# Side-chain replacements in a nanobody against an excisionase

The starting design is a 124-residue nanobody (VHH) that sits against the helices and an adjoining loop of an excisionase from Alphaproteobacteria. The target sequence may represent one domain of that protein.

Target: MPSRLIDIRDLSEQLKVPEKTIRNKLSDGKWPLHPIRIGRCLRWRQSDVDAYIEDLVETSRRLAAGIDEAFR

Starting nanobody: QVQLQESGGGLVQPGGSLRLSCAASGRTSGNLPMGWFRQAPGKGREFVASINYGGDDTDYTDSVKGRFTISRDNAKNTMYLQMNNLKPEDTATYYCARSVLVEGTRNALYYPHWGQGTQVTVSS

Computed backbone of the complex, before any changes:
């Protein structure tokens, strides 16, 4: 499926991270998803955002399982 | 998703050298660190080294400092581990992994993506 481009407002809404925080982390080189730069506009491929969210969810599940093992 | 493939393992005498490679393919985008872990038979998987996306922030477990050098070539989506002065205790299956955190970590739980591993055997 072709992936659409989203802007920083969409990214902020999807990740529940304030736009200012995203911009600050981009400036510091600490944001995990490289933007596509079209002039002064920042864009992200929706499929890359979806894949990263999947990785975060799986990592969170593994951390919770590891915590549960520790209490056994 | 991202696919990781190790190569470069083998049998070497103590004091010898090997260079491991980890080629990434598929969804390789992202400002994310990579790392090397190893697992000897009957032991848990232990951290060896990590490198951030830019290549300027590296970390090594104490037992390999000064002997191993991690590097990466982002144009080729490939990470390397140069292993010098190899010792019998370095014998293990070596795995490459890709982090979900921008800052490096020794904790394997933060690495959702792994290769299949390459065997390194150091035997006199």
């Amino acid at each position: 499926m072709p992936s659409r481009l989203i802007d920083i407002r969409d990214l902020s809404e999807q990740l529940k991270v304030p736009e200012k925080t995203i911009r600050n982390k981009l400036s510091d080189g600490k944001w995990p998803l490289h933007p596509i730069r079209i002039g002064r506009c920042l864009r992200w491929r929706q499929s890359d955002v979806d894949a990263y969210i999947e990785d975060l969810v799986e990592t969170s599940r593994r951390l919770a399982a590891g915590i549960d093992e520790a209490f056994r | 998703q991202v696919q990781l493939q190790e190569s470069g393992g083998g049998l070497v005498q103590p004091g010898g050298s090997l260079r491991l490679s980890c080629a990434a393919s598929g969804r390789t985008s992202g400002n994310l660190p990579m790392g090397w872990f190893r697992q000897a038979p009957g032991k848990g998987r232990e951290f060896v080294a990590s490198i951030n996306y830019g290549g300027d922030d590296t970390d090594y477990t104490d037992s390999v400092k000064g002997r191993f050098t991690i590097s990466r070539d982002n144009a080729k989506n490939t990470m390397y581990l140069q292993m010098n002065n190899l010792k019998p205790e370095d014998t293990a299956t070596y795995y490459c992994a890709r982090s979900v955190l921008v800052e490096g970590t020794r904790n394997a739980l933060y690495y959702p993506h792994w290769g299949q591993g390459t065997q390194v055997t150091v035997s006199s």

Numbering is sequential along each chain and follows no antibody scheme. The nanobody's CDR1 runs along the target loop at G29–H34 and reaches helical residues S47, D48, A51 and Y52. CDR2 touches target H34, while CDR3 covers the helical surface from Y52 to L63 and extends to K30 and P32 in the target loop.

All structures and binding outcomes here are computed from modeled complexes, not measured. Each trial makes replacements in the nanobody and is compared with the parent, the best design up to that point.

Trial 1. The replacements R27→K, N31→P, E103→D and L109→F are predicted to impair binding severely. The model cannot place this variant reliably. In the parent, R27 and E103 form salt bridges with target D48 and K30, L109 rests on target L63, and N31 hydrogen-bonds to the backbone of target G29, W31 and P32. Proline has neither asparagine's side-chain amide nor a backbone NH, which makes it a plausible cause, although the four replacements cannot be separated.

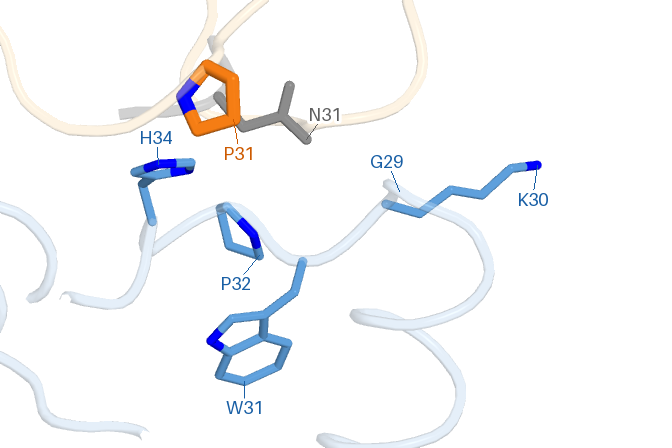
N31→P near target G29, K30, W31, P32 and H34, with the old side chain in gray, the new one in orange and target residues in blue. Here and below, any dashes link polar atoms that lie close in one sampled model; the discussion ignores those that don't recur across predictions.

Trial 2. With G30→L, V102→Y, A108→W and P112→A, the design is far less likely to bind, by the model. No dependable pose emerges. Parent V102 lies against target K30 and P32, A108 grazes target R62, P112 touches target D55, and G30 bonds through its backbone to target H34. Three of the new side chains are much larger, so crowding is possible, but none can be singled out.

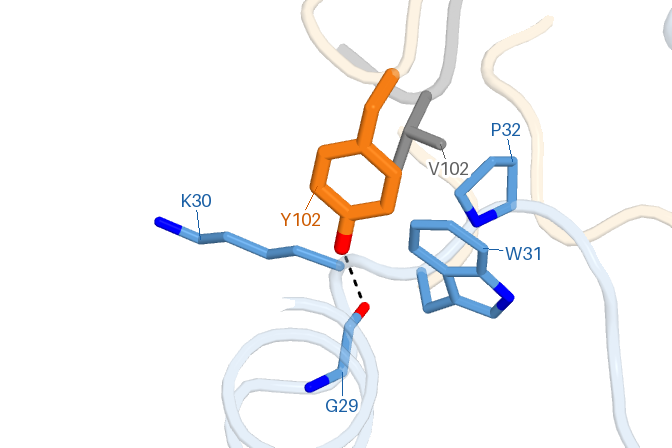
V102→Y beside target G29, K30, W31 and P32.

Trial 3. Y53→Q together with L109→Q comes out far behind in the prediction. The variant has no well-defined position on the target. In the parent, Y53 rests against target H34 and L109 against target L63. Glutamine is polar and flexible, and probably substitutes poorly for the ring, the leucine or both.

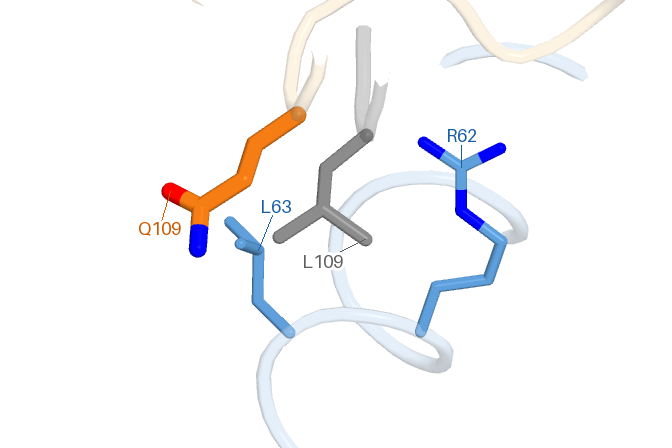
L109→Q beside target R62 and L63.

Trial 4. When N31→M is combined with P112→Y, predicted affinity decreases sharply. The model again fails to settle on a complex. Methionine cannot reproduce the side-chain hydrogen bonds that N31 offers the target loop, and tyrosine adds bulk where proline meets target D55. Both variants lacking N31 so far fare badly, which suggests that it matters, though each has other changes.

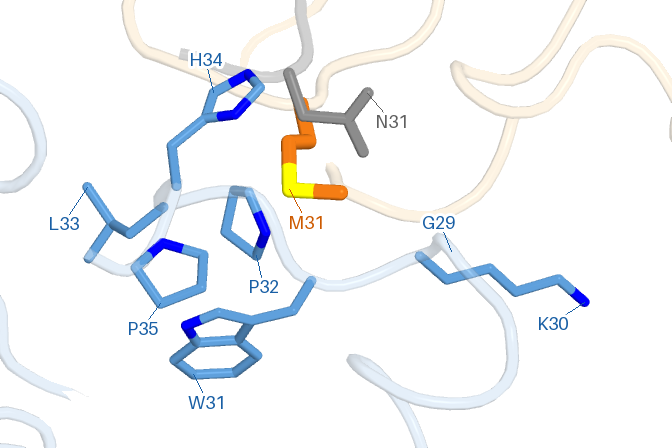
N31→M along the target segment from G29 to P35.

Trial 5. The pair S29→N and G30→V is predicted to improve binding, and this design becomes the parent. The contacts do not explain the gain. N29 gives up serine's hydrogen bond to target D48 and only brushes target H34, V30 keeps glycine's backbone bond to H34, and framework residue Q1 loses its bond to target E54. Replacing glycine may stiffen CDR1 usefully, but this is an inference.

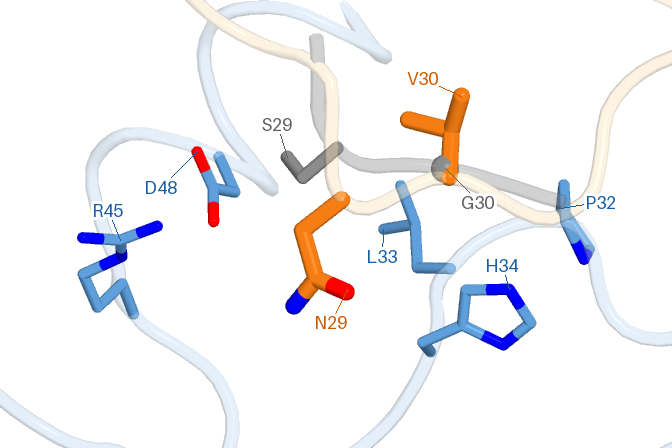
G30→V and S29→N near target P32, L33, H34, R45 and D48.

Trial 6. V100→S with A108→G is predicted to destabilize the complex. Parent V100 nestles among target Y52, D55, L56 and T59 and bonds to Y52 through its backbone. Serine trades all of this for a hydrogen bond to T59. G108 gains a backbone bond to target R62, and R27 adds packing on target D48, yet these probably fail to make up for the lost nonpolar fit at position 100.

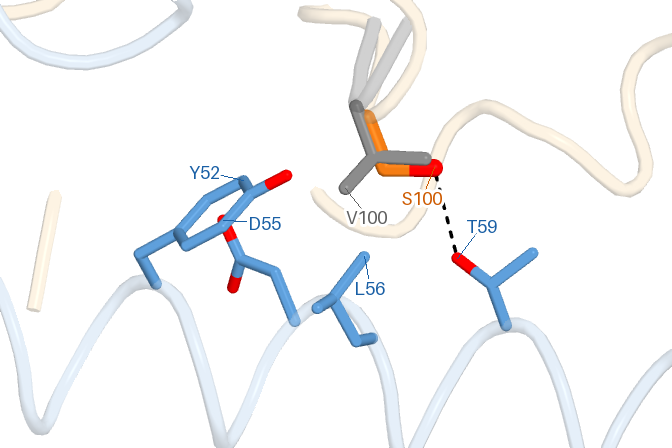
V100→S among target Y52, D55, L56 and T59.

Trial 7. The single replacement P33→A comes out ahead in the prediction and is carried forward. Neither residue makes lasting contact with the target, and elsewhere V100 stops packing on target Y52 and Y110 on target T59. The contacts therefore offer no explanation. Removing proline's backbone constraint may let the preceding CDR1 residues settle more comfortably.

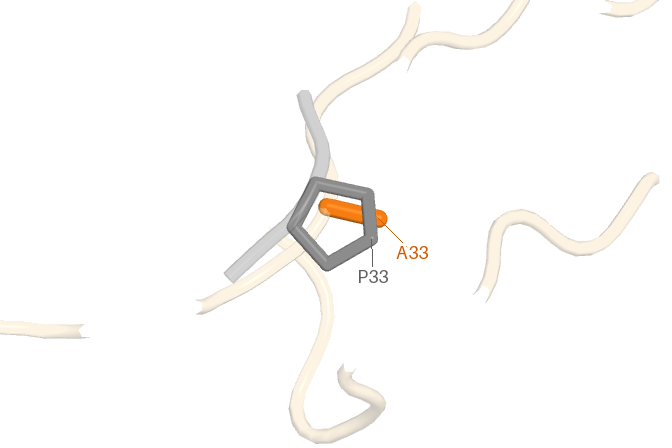
P33→A, with no target residue close enough to be drawn.

Trial 8. Y111→I alone makes the design much less likely to bind, by the model. No reliable pose is found, although the parent tyrosine only skims target R62. So slight a contact cannot account for the loss. The ring may instead support the shape of CDR3, a role that the shorter, β-branched isoleucine could fill poorly.

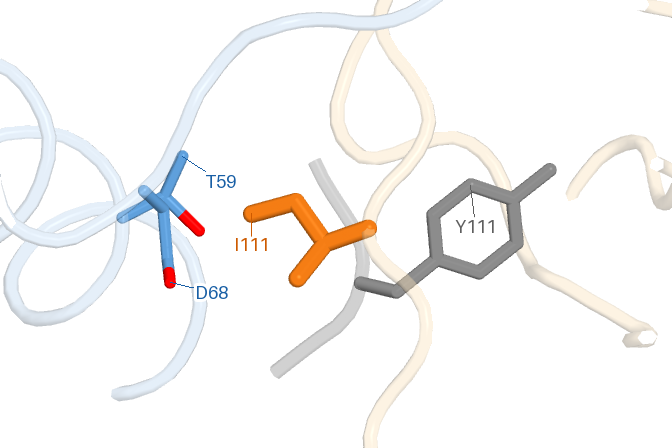
Y111→I with target T59 and D68.

Trial 9. Y53→W and P112→A leave predicted affinity essentially unchanged, and the parent stays. Tryptophan lies against target H34 as tyrosine does, and alanine takes over proline's contact with target D55. A larger ring at 53 and a small side chain at 112 both appear tolerable.

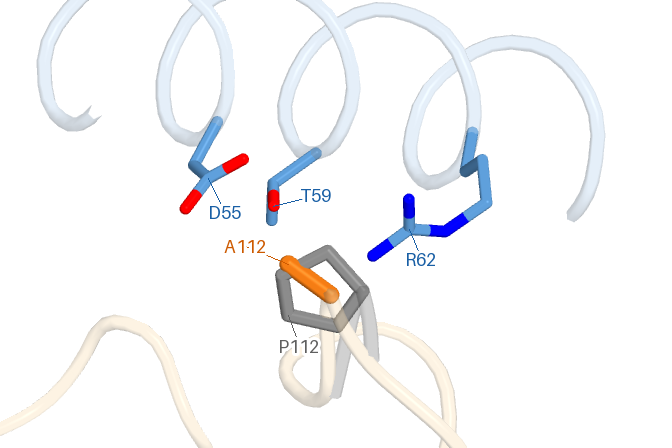
P112→A near target D55, T59 and R62.

Trial 10. L32→Y with V100→Y is predicted to destabilize the complex greatly. The model yields no trustworthy placement. In the parent, L32 fits against target P32 and Y52, and V100 against target D55, L56 and T59. These aliphatic side chains sit on neighboring parts of the surface, and there is probably too little room for one or both of the tyrosines.

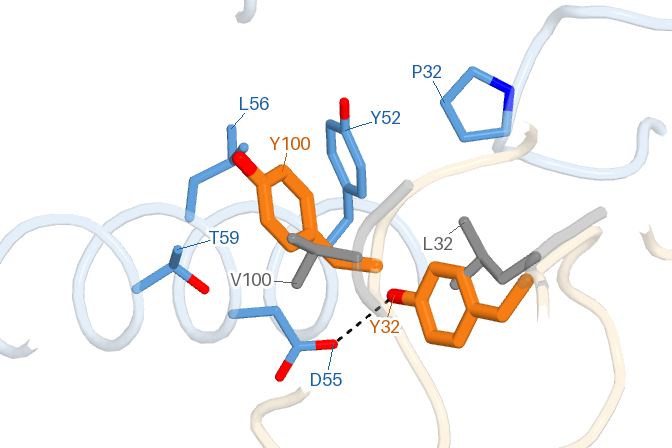
V100→Y and L32→Y among target P32, Y52, D55, L56 and T59.

Trial 11. A108→P with P112→A comes out about level in the prediction and is not retained. Position 108 has no persistent target contact as either residue, and A112 again touches target D55. R27 loses its hydrogen bond to the backbone of target S47, with no evident net cost.

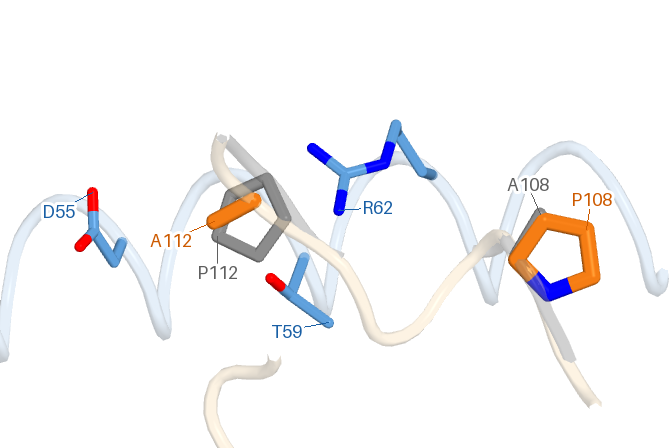
P112→A and A108→P near target D55, T59 and R62.

Trial 12. With V30→Y, G54→S, G104→P and P112→A, predicted affinity increases, and all four pass into the new parent. Y30 keeps the backbone bond to target H34, adds packing against target L33, D48 and Y52, and hydrogen-bonds to the backbone of D48. Tyrosine suits this junction of loop and helix because it offers both a broad ring and a polar tip.

S54 and P104 make no lasting target contact, and A112 still touches target D55. Elsewhere, E103 gains packing on target K30, while N29 loses a bond to the backbone of target H34. Y30 is the likeliest contributor, but this trial does not isolate it.

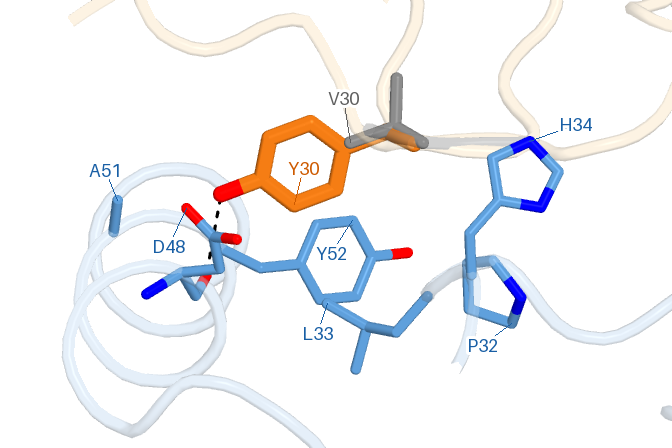
V30→Y among target P32, L33, H34, D48, A51 and Y52.

Trial 13. E103→D and Y110→F are predicted to have little effect on binding, so the parent is kept. The shorter aspartate preserves the salt bridge to target K30 but loses glutamate's packing against it. Phenylalanine rests on target L63 as tyrosine does. The charge at 103 and the ring at 110 seem to matter more than chain length or the hydroxyl.

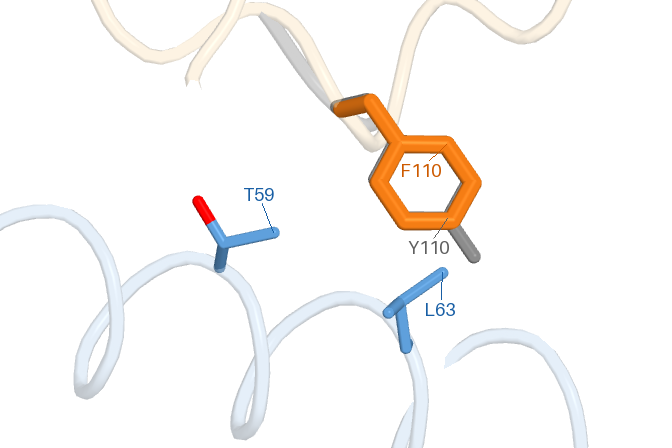
Y110→F beside target T59 and L63.

Trial 14. Y30→N with A112→I is less likely to bind, by the model. Asparagine retains only the backbone bond to target H34, giving up tyrosine's contacts with target L33, D48 and Y52. I112 spreads beyond target D55 to E58, T59 and R62, and Y110 regains target T59, but L109 loses its backbone bond to target R62. The wider CDR3 contact apparently does not offset the missing ring and may carry its own cost.

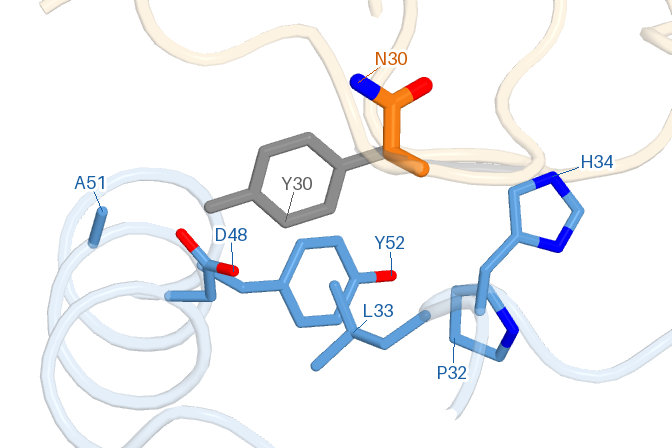
Y30→N among target P32, L33, H34, D48, A51 and Y52.

Trial 15. After V102→A, predicted affinity is about the same, and the parent keeps its valine. Alanine still touches target K30 but no longer reaches target P32. That contact appears to contribute little.

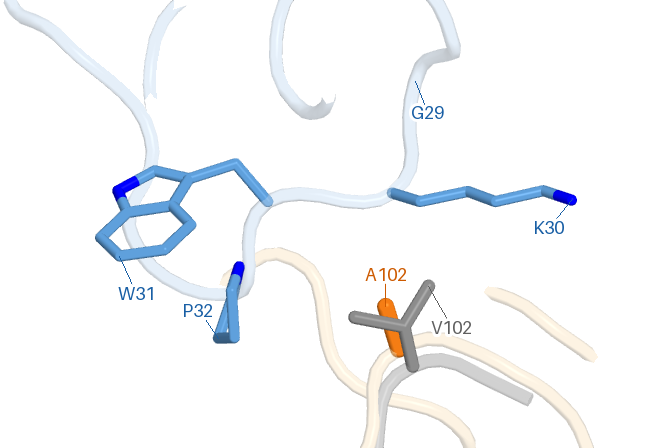
V102→A beside target G29, K30, W31 and P32.

Trial 16. The combination of R27→L, N29→Y, Y53→F and V100→I is predicted to impair binding. Leucine forfeits arginine's salt bridge to target D48, its hydrogen bonds to target S47 and its packing along that helix. Y29 gains packing on target I36, R45 and D48 and a backbone bond to target H34, while Y30 loses its own bond to H34. F53 and I100 reproduce the parent's contacts, and R98 gains a salt bridge to target D55. Losing arginine beside an acidic residue is a likely cause, though the rearrangement at 29 and 30 may share in it.

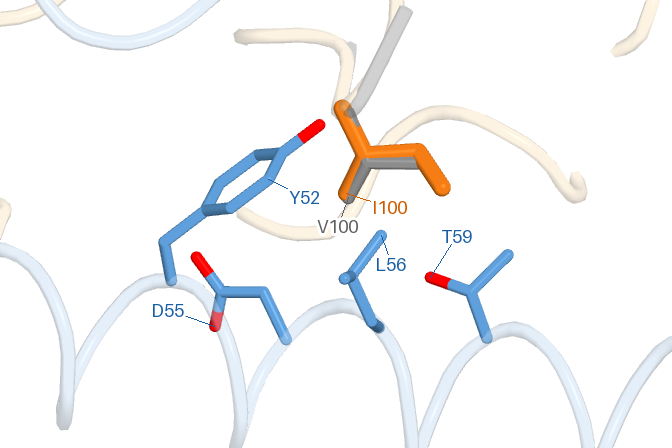
V100→I among target Y52, D55, L56 and T59.

Trial 17. On its own, Y30→G comes out behind in the prediction. Glycine only grazes target P32 and H34, and tyrosine's packing and hydrogen bonds disappear. New interactions of N29 with target D48 and of R98 with target D55 do not compensate. This single replacement shows that the model favors tyrosine over the original glycine in this parent.

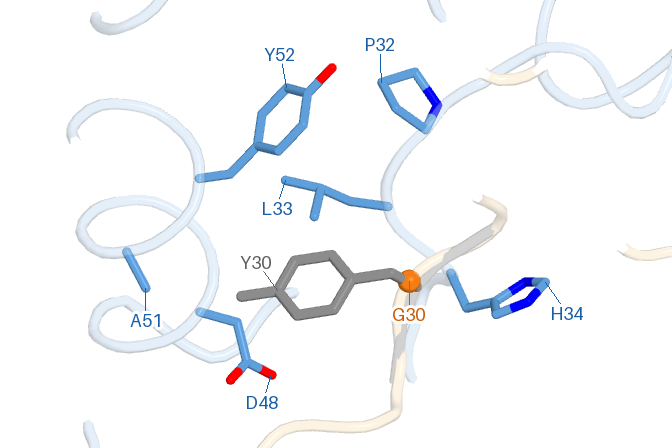
Y30→G among target P32, L33, H34, D48, A51 and Y52.

Trial 18. When Y30→G is paired with E103→F, predicted affinity decreases steeply. G30 again makes only glancing contact. F103 loses glutamate's salt bridge and packing with target K30 and finds no steady partner, while R27 loses its bond to the backbone of target S47. Because Y30→G alone has a milder effect, the further drop points to E103→F, probably through removal of the charge facing the lysine.

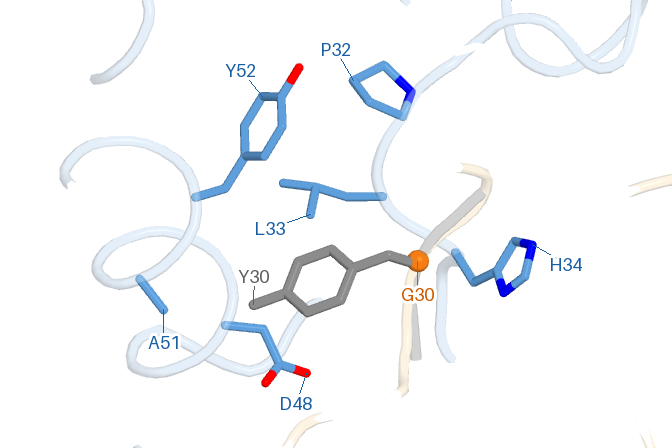
Y30→G, from the variant that also carries E103→F, near target P32, L33, H34, D48, A51 and Y52.

The best design overall is that of trial 12, which differs from the start by S29→N, G30→Y, P33→A, G54→S, G104→P and P112→A. It is far more likely to bind than the starting design, by the model, and its interface is predicted with confidence.

Final nanobody: QVQLQESGGGLVQPGGSLRLSCAASGRTNYNLAMGWFRQAPGKGREFVASINYSGDDTDYTDSVKGRFTISRDNAKNTMYLQMNNLKPEDTATYYCARSVLVEPTRNALYYAHWGQGTQVTVSS

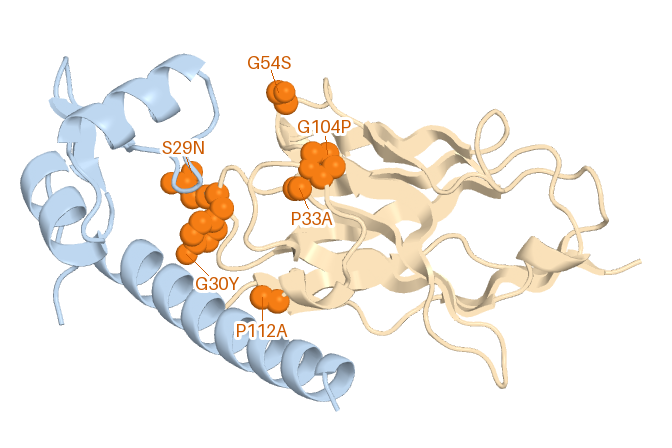
The whole final complex, with the target in pale blue, the nanobody in pale orange and the side chains that differ from the start as orange spheres.

Against this target, the predictions favor a CDR1 that joins the loop to the neighboring helix. That means arginine at 27 for target S47 and D48, tyrosine at 30 against target L33, D48 and Y52, asparagine at 31 for the target loop's backbone, and leucine at 32 against target P32 and Y52. Support for 27, 31 and 32 comes only from combined replacements. Alanine is favored over proline at 33, and aromatic residues at 53 all maintain contact with target H34.

In CDR3, the predictions favor a compact aliphatic residue at 100 against target D55, L56 and T59, and an acidic residue at 103 facing target K30. Leucine at 109 and an aromatic ring at 110 cover target L63, the backbone at 109 and 111 bonds to target R62, and H113, which is never varied, bonds to target D55. Alanine is enough at 102 and 112.

The predictions argue most directly against glycine at 30, isoleucine in place of Y111 and phenylalanine in place of the acid at 103. Less certainly, they disfavor removing R27 or N31, putting polar side chains at 100 or 109, and crowding positions 32 and 100 with aromatic rings.